The target was protein TonB from Sphingomonadaceae.

Target sequence: MKSQHLKTLACLSLFGTWPAMAQNTSPFGEAIKDYGGATLLTPRWLSVADYPRKALEGEISGRVVVAFDINAKGRVENCEVKSSSGHKALDVVPCRSLERKARFASPTDDAGTPQTTGGVVSVDFWIPE

Starting minibinder: MREEYYREFLELVERGRRLPNRRAREKFREYFEIFRRWYRRGRRGRAYEFMEEFYEDVKEELA

Co-folded model of the target and the binder:
Amino acid sequence: MKSQHLKTLACLSLFGTWPAMAQNTSPFGEAIKDYGGATLLTPRWLSVADYPRKALEGEISGRVVVAFDINAKGRVENCEVKSSSGHKALDVVPCRSLERKARFASPTDDAGTPQTTGGVVSVDFWIPE
Amino acid sequence: MREEYYREFLELVERGRRLPNRRAREKFREYFEIFRRWYRRGRRGRAYEFMEEFYEDVKEELA
């Protein structure tokens, strides 16, 4: 059996548990991804560098849920935390990263005109064993 | 168990230290101590995977 750098995190585990073949590549999980019909163009809007260094160092984990508008240009606006992780250092990250890094193709109407929509995402900050 | 990451981890550390952009090197150094601590405590897969993703992030951001 090939042991090909078991690099991939098994983010599909119920409540954060891993399968025996560790998929250990990302400190984030996303249980909720609702982009209101928009298509995410920047799948890496959240990365290891966005995990706050002191939170990562202290192995602080948690789940943040945010809601936001996606304007007709495909940019995030008016992002707000809907469910706190209990840690402010984690809570500020998803909105900041979405506003800075996320780009969408906004949905279009029948005439092909881009429309504003809304999105909701959860981010699970977690550190595998 | 984690021996298969030893050489890849060391290579990635050196690759990060040779990043051409100064801000990329400084950011890599800030997180490097966390990854090194994980490595030394036997969490070598975690250290390698986080550092690989981090390297790709800073390389892409500054390329």

Every structure and binding outcome below came from prediction rather than measurement.

The first design was E53→F + D57→M, in binder helix 3. E53 had rested against target V48, while D57 had formed a salt bridge with target R44 and hydrogen bonds to S47 and the V48 backbone. The variant was predicted to be a worse binder than the starting sequence, which remained the baseline. It could not be placed reliably on the target, leaving the cause unresolved.

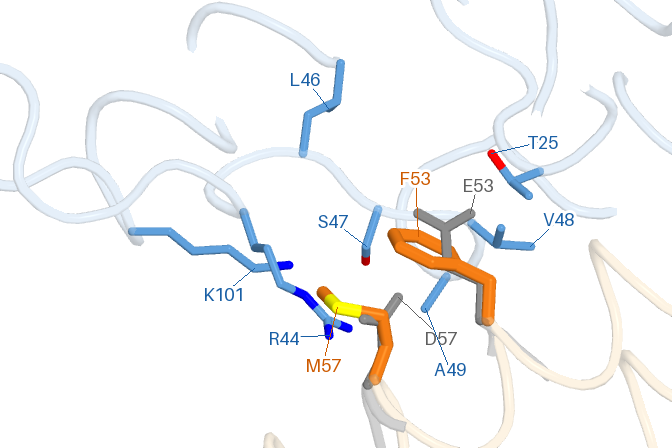
E53→F + D57→M is overlaid on the earlier pose near target R44, S47 and V48, with old side chains gray, new ones orange and target residues blue. These views use one predicted model apiece and draw its polar contacts as dashes; the text follows the consensus of the predictions, so the two can differ.

D57→P altered only the aspartate that had bonded to target R44, S47 and V48. This design was modelled as binding more loosely, with no dependable pose. Proline lacks a backbone amide hydrogen and may have distorted helix 3.

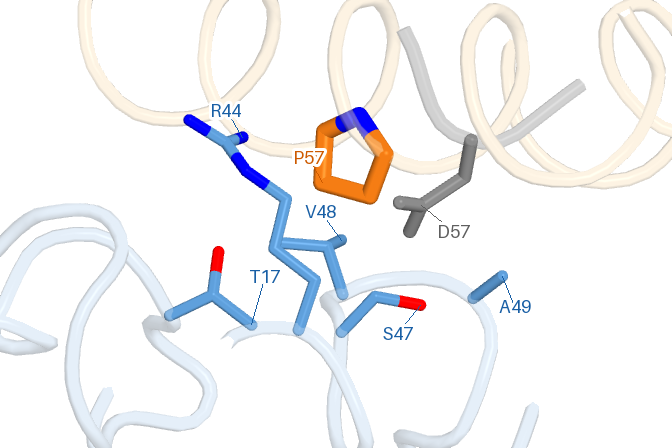
D57→P is shown near target R44, S47 and V48.

In R46→Q + F50→W, also in helix 3, the arginine had paired with target E59 and contacted the I127–E129 loop, and the phenylalanine had touched target P27, L56 and P128. The mutations left predicted binding about as it was and were not retained. Q46 lost the salt bridge but hydrogen-bonded to the target E129 backbone, while W50 additionally reached target V48, Y51 and I127. Broader packing may have offset the lost charge pair.

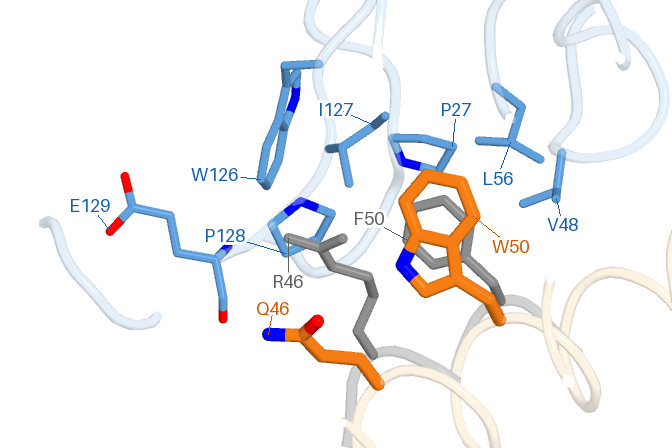
R46→Q + F50→W is shown near target L56, I127, P128 and E129.

Y31→R + E49→W spanned helices 2 and 3. Y31 had hydrogen-bonded to the target backbone at Y51 and R53 and lain against R53 and L56; E49 had no stable partner. Predicted affinity was roughly maintained, and the baseline stood. R31 kept the packing and bonded to the backbone of target A49 and Y51, while W49 touched target A22. Arginine plausibly stood in for tyrosine as a long hydrogen-bond donor.

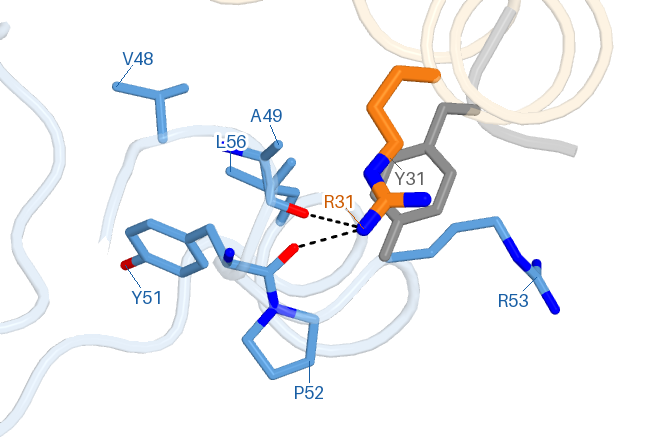
Y31→R is shown near target A49, Y51, R53 and L56.

E30→D + W38→L shortened a helix 2 glutamate that had grazed target R53 and replaced a tryptophan lying against target L56 and I127. Against the baseline, this was predicted to be the weaker binder. Its placement was uncertain, although leucine may have been too small to cover that nonpolar surface.

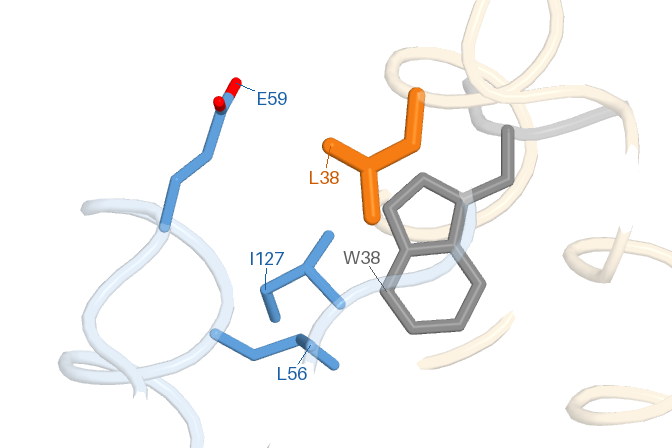
W38→L is shown near target L56 and I127.

G45→R + K59→R changed helix 3 positions with no lasting target contact. The design was predicted to bind better and became the baseline. Neither arginine engaged the target steadily, but binder E61 gained a salt bridge to target R100. The benefit was probably indirect, perhaps because replacing glycine steadied the helix, though neither mutation was tested alone.

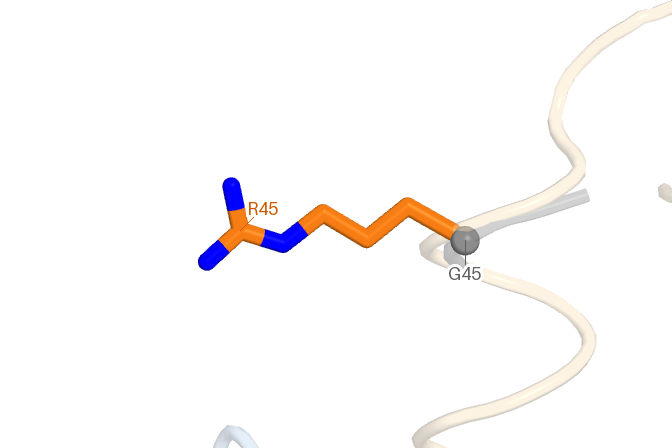
G45→R is shown with the old binder overlaid on the new pose and no target residue close enough to draw.

I34→H replaced a helix 2 side chain nestled against target R53, L56 and E57. The variant was predicted to be a far worse binder than the baseline. No reliable complex emerged, but a polar ring presumably fitted poorly against the leucine and the aliphatic stems of its charged neighbours.

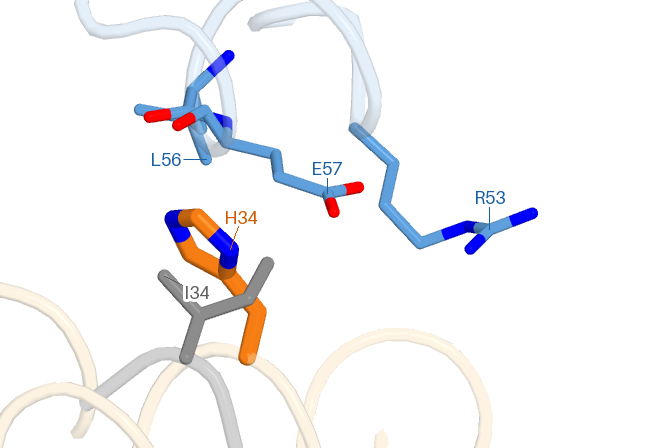
I34→H is shown near target R53, L56 and E57.

Y31→F removed the hydroxyl from the tyrosine that had bonded to the backbone of target Y51 and R53. The design was computed to bind more loosely. The ring still met target R53 and L56, but the hydrogen bonds vanished, and binder W38 lost contact with target I127. The hydroxyl therefore appeared to help anchor helix 2.

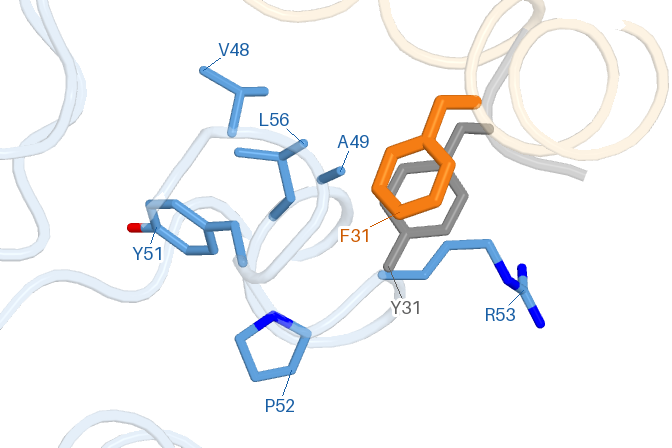
Y31→F is shown near target Y51, R53 and L56.

In W38→H + E53→Y, the tryptophan had covered target L56 and I127, and the glutamate had touched target P19 and V48. Together the mutations greatly weakened predicted binding. Without a trustworthy pose, poorer nonpolar packing at binder position 38 could not be distinguished from possible crowding at 53.

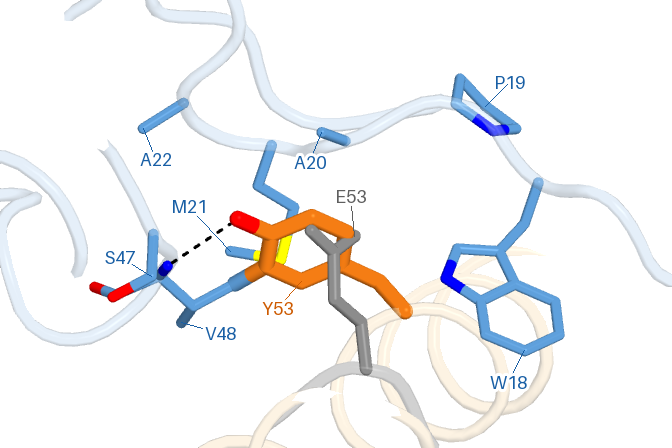
E53→Y is shown near target P19 and V48.

Y48→V trimmed a helix 3 residue that had made no persistent target contact. Predicted affinity increased greatly, and the mutation joined the baseline. The valine likewise had no steady partner; elsewhere, binder F35 lost contact with target L56, and binder E61 approached the like-charged target D50. These changes did not explain the gain.

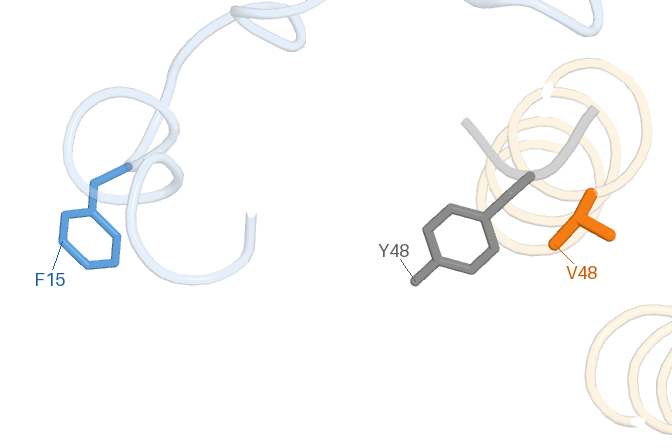
Y48→V is shown near target F15.

E53→A + V58→A shortened helix 3 residues that had, respectively, leaned on target P19 and V48 and brushed target A49. The variant was predicted to be much the weaker binder. A53 only grazed target V48, and A58 had no stable contact. The binder shifted, pairing its E30 with target R53 but losing the contacts of K27 with the target A49 backbone, Y31 with the R53 backbone and W38 with I127. The larger side chains may have helped hold it in register.

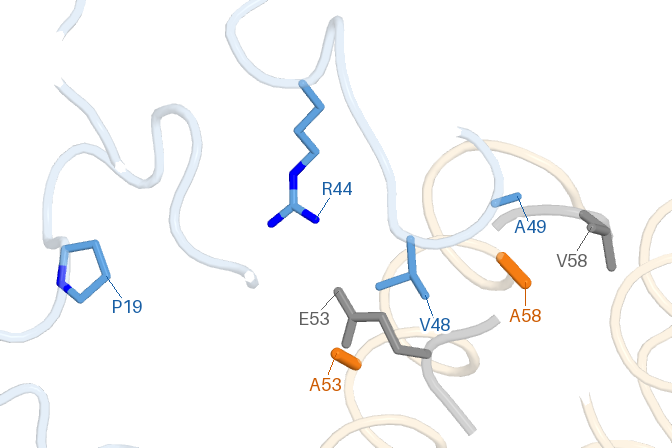
E53→A + V58→A is shown near target P19, V48 and A49.

In Y5→Q + E61→Q, the helix 1 tyrosine had scarcely reached target H5, while the helix 3 glutamate had paired with target K101, close to D50. The design was predicted to bind far worse than the baseline. Q5 had no steady partner, and Q61 hydrogen-bonded to target S47. Losing the salt bridge may have outweighed any relief from repulsion, although Y5→Q could also have contributed.

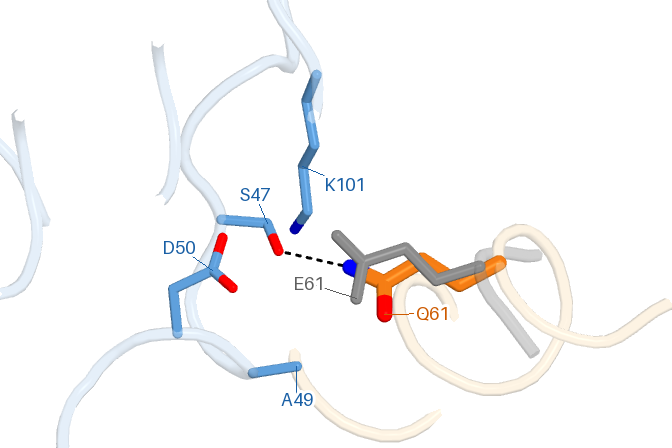
E61→Q is shown near target S47, D50 and K101.

R46→Q, now alone, replaced an arginine that had bridged to target E59 and E129, touched I127 and bonded to the P128 backbone. The variant was predicted to be a far worse binder. Q46 held only the target E129 backbone, and the pose shifted, with binder R43 taking up target E59. Charge and reach thus seemed important, and F50→W may have masked their loss on the earlier baseline.

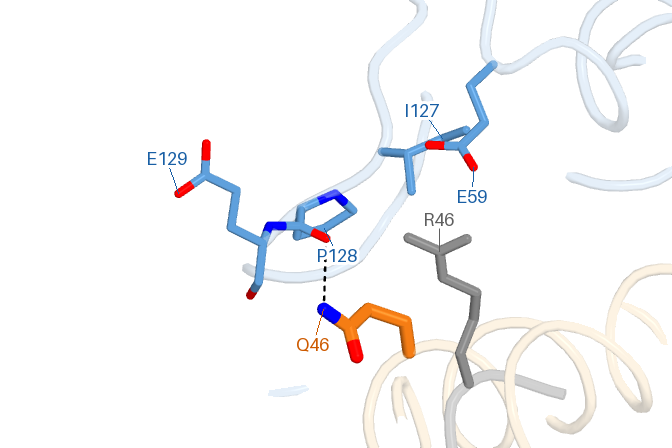
R46→Q is shown near target E59, I127, P128 and E129.

E4→I + E49→A removed glutamates from helices 1 and 3, neither in regular contact with the target. The design was modelled as binding more loosely. The new residues were similarly unengaged, and binder R43 gained a salt bridge with target E59, so the contacts offered no explanation.

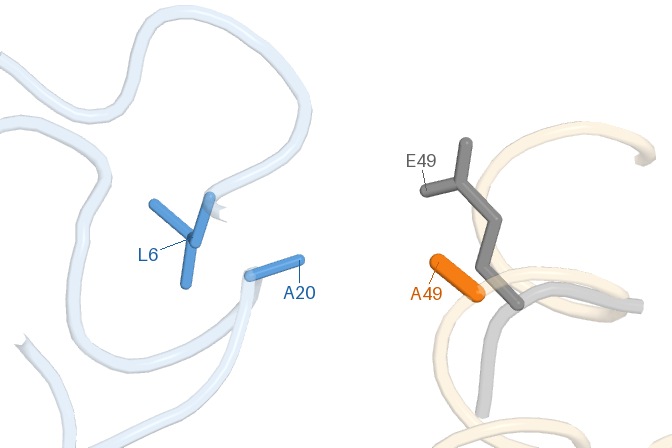
E49→A is shown near target L6 and A20.

Y31→T + R46→L replaced both the tyrosine bonded to the target Y51 and R53 backbone and the arginine paired with target E59 and E129. The mutations sharply weakened predicted binding. In a shifted pose, T31 hardly reached target R53 and L56, while L46 lay against target I127 and P128. Both side chains had lost their polar interactions, probably at a cost that packing could not repay.

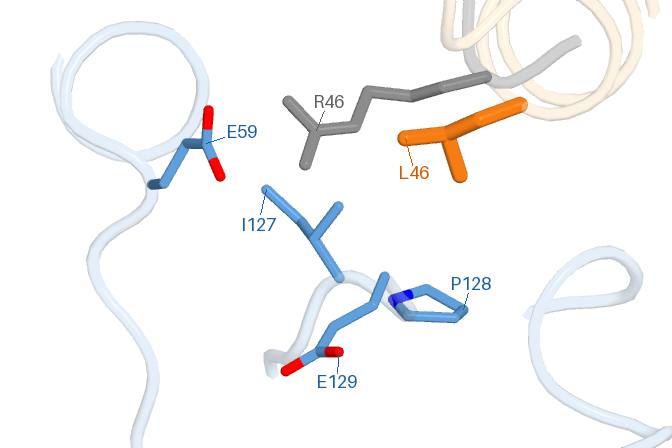
R46→L is shown near target E59, I127, P128 and E129.

In E8→L + E61→N, E8 in helix 1 had lacked a stable partner, whereas E61 had paired with target K101. Predicted affinity decreased. L8 made no lasting contact and N61 merely brushed target R44, again suggesting, without isolating, a role for negative charge at binder position 61.

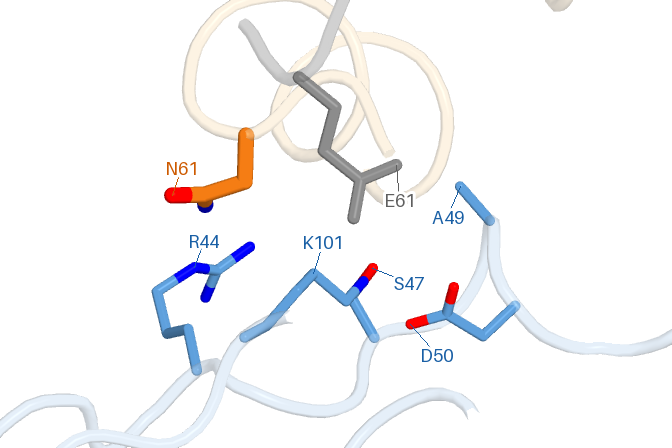
E61→N is shown near target R44, D50 and K101.

E52→Q + D57→A neutralised two helix 3 residues. E52 had made no steady contact, while D57 had bonded to target R44, S47 and V48. The design was predicted to bind better and became the baseline. Q52 remained unengaged, and A57 lightly touched target S47, V48 and A49. Binder Y31 gained contact with target P52, while binder F50 lost target I127. The aspartate's bonds were apparently dispensable here, and a small, helix-favouring residue may have fitted better than methionine or proline, though the gain could not be assigned to either mutation.

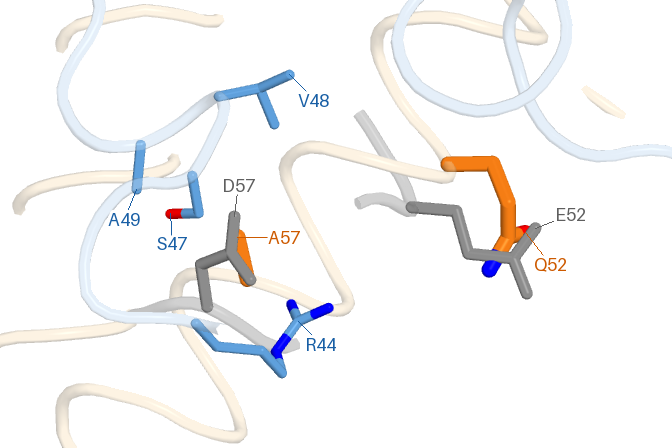
E52→Q + D57→A is shown near target R44, S47, V48 and A49.

The best design overall carried G45→R + Y48→V + E52→Q + D57→A + K59→R. Its interface was modelled with confidence, and it was predicted to bind far better than the starting minibinder.

Final sequence: MREEYYREFLELVERGRRLPNRRAREKFREYFEIFRRWYRRGRRRRAVEFMQEFYEAVREELA

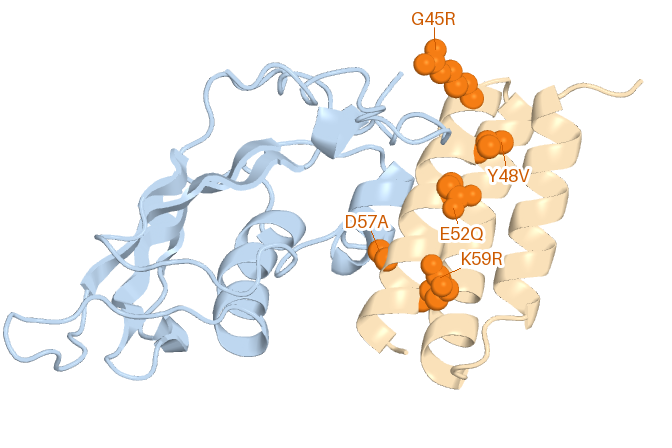
The final complex is shown with the target pale blue, the binder pale orange and side chains differing from the start as orange spheres.

Taken together, the predictions favoured a binder that covered target V48, L56, I127 and P128 with nonpolar side chains, supplied by I34 and W38 in helix 2 and F50 and the untested F54 in helix 3. Around this patch they favoured a long hydrogen-bond donor at binder position 31 for the target backbone near Y51, and arginine at 46 for target E59 and the I127–E129 loop. Paired mutations gave more tentative support to glutamate at binder positions 53 and 61, facing target V48 and K101, and to alanine at 57. Binder K27, R37 and E60 contacted target A49, E57 and R44, respectively, but were never varied.

The predictions disfavoured histidine at binder position 34, proline at 57, loss of the donor at 31 and uncompensated loss of the arginine at 46. Designs with smaller residues at 38, or with aromatics or alanine at 53, also fared poorly. The predicted gains came from designs that kept the central side chains and altered helix 3, mostly at positions without steady target contact.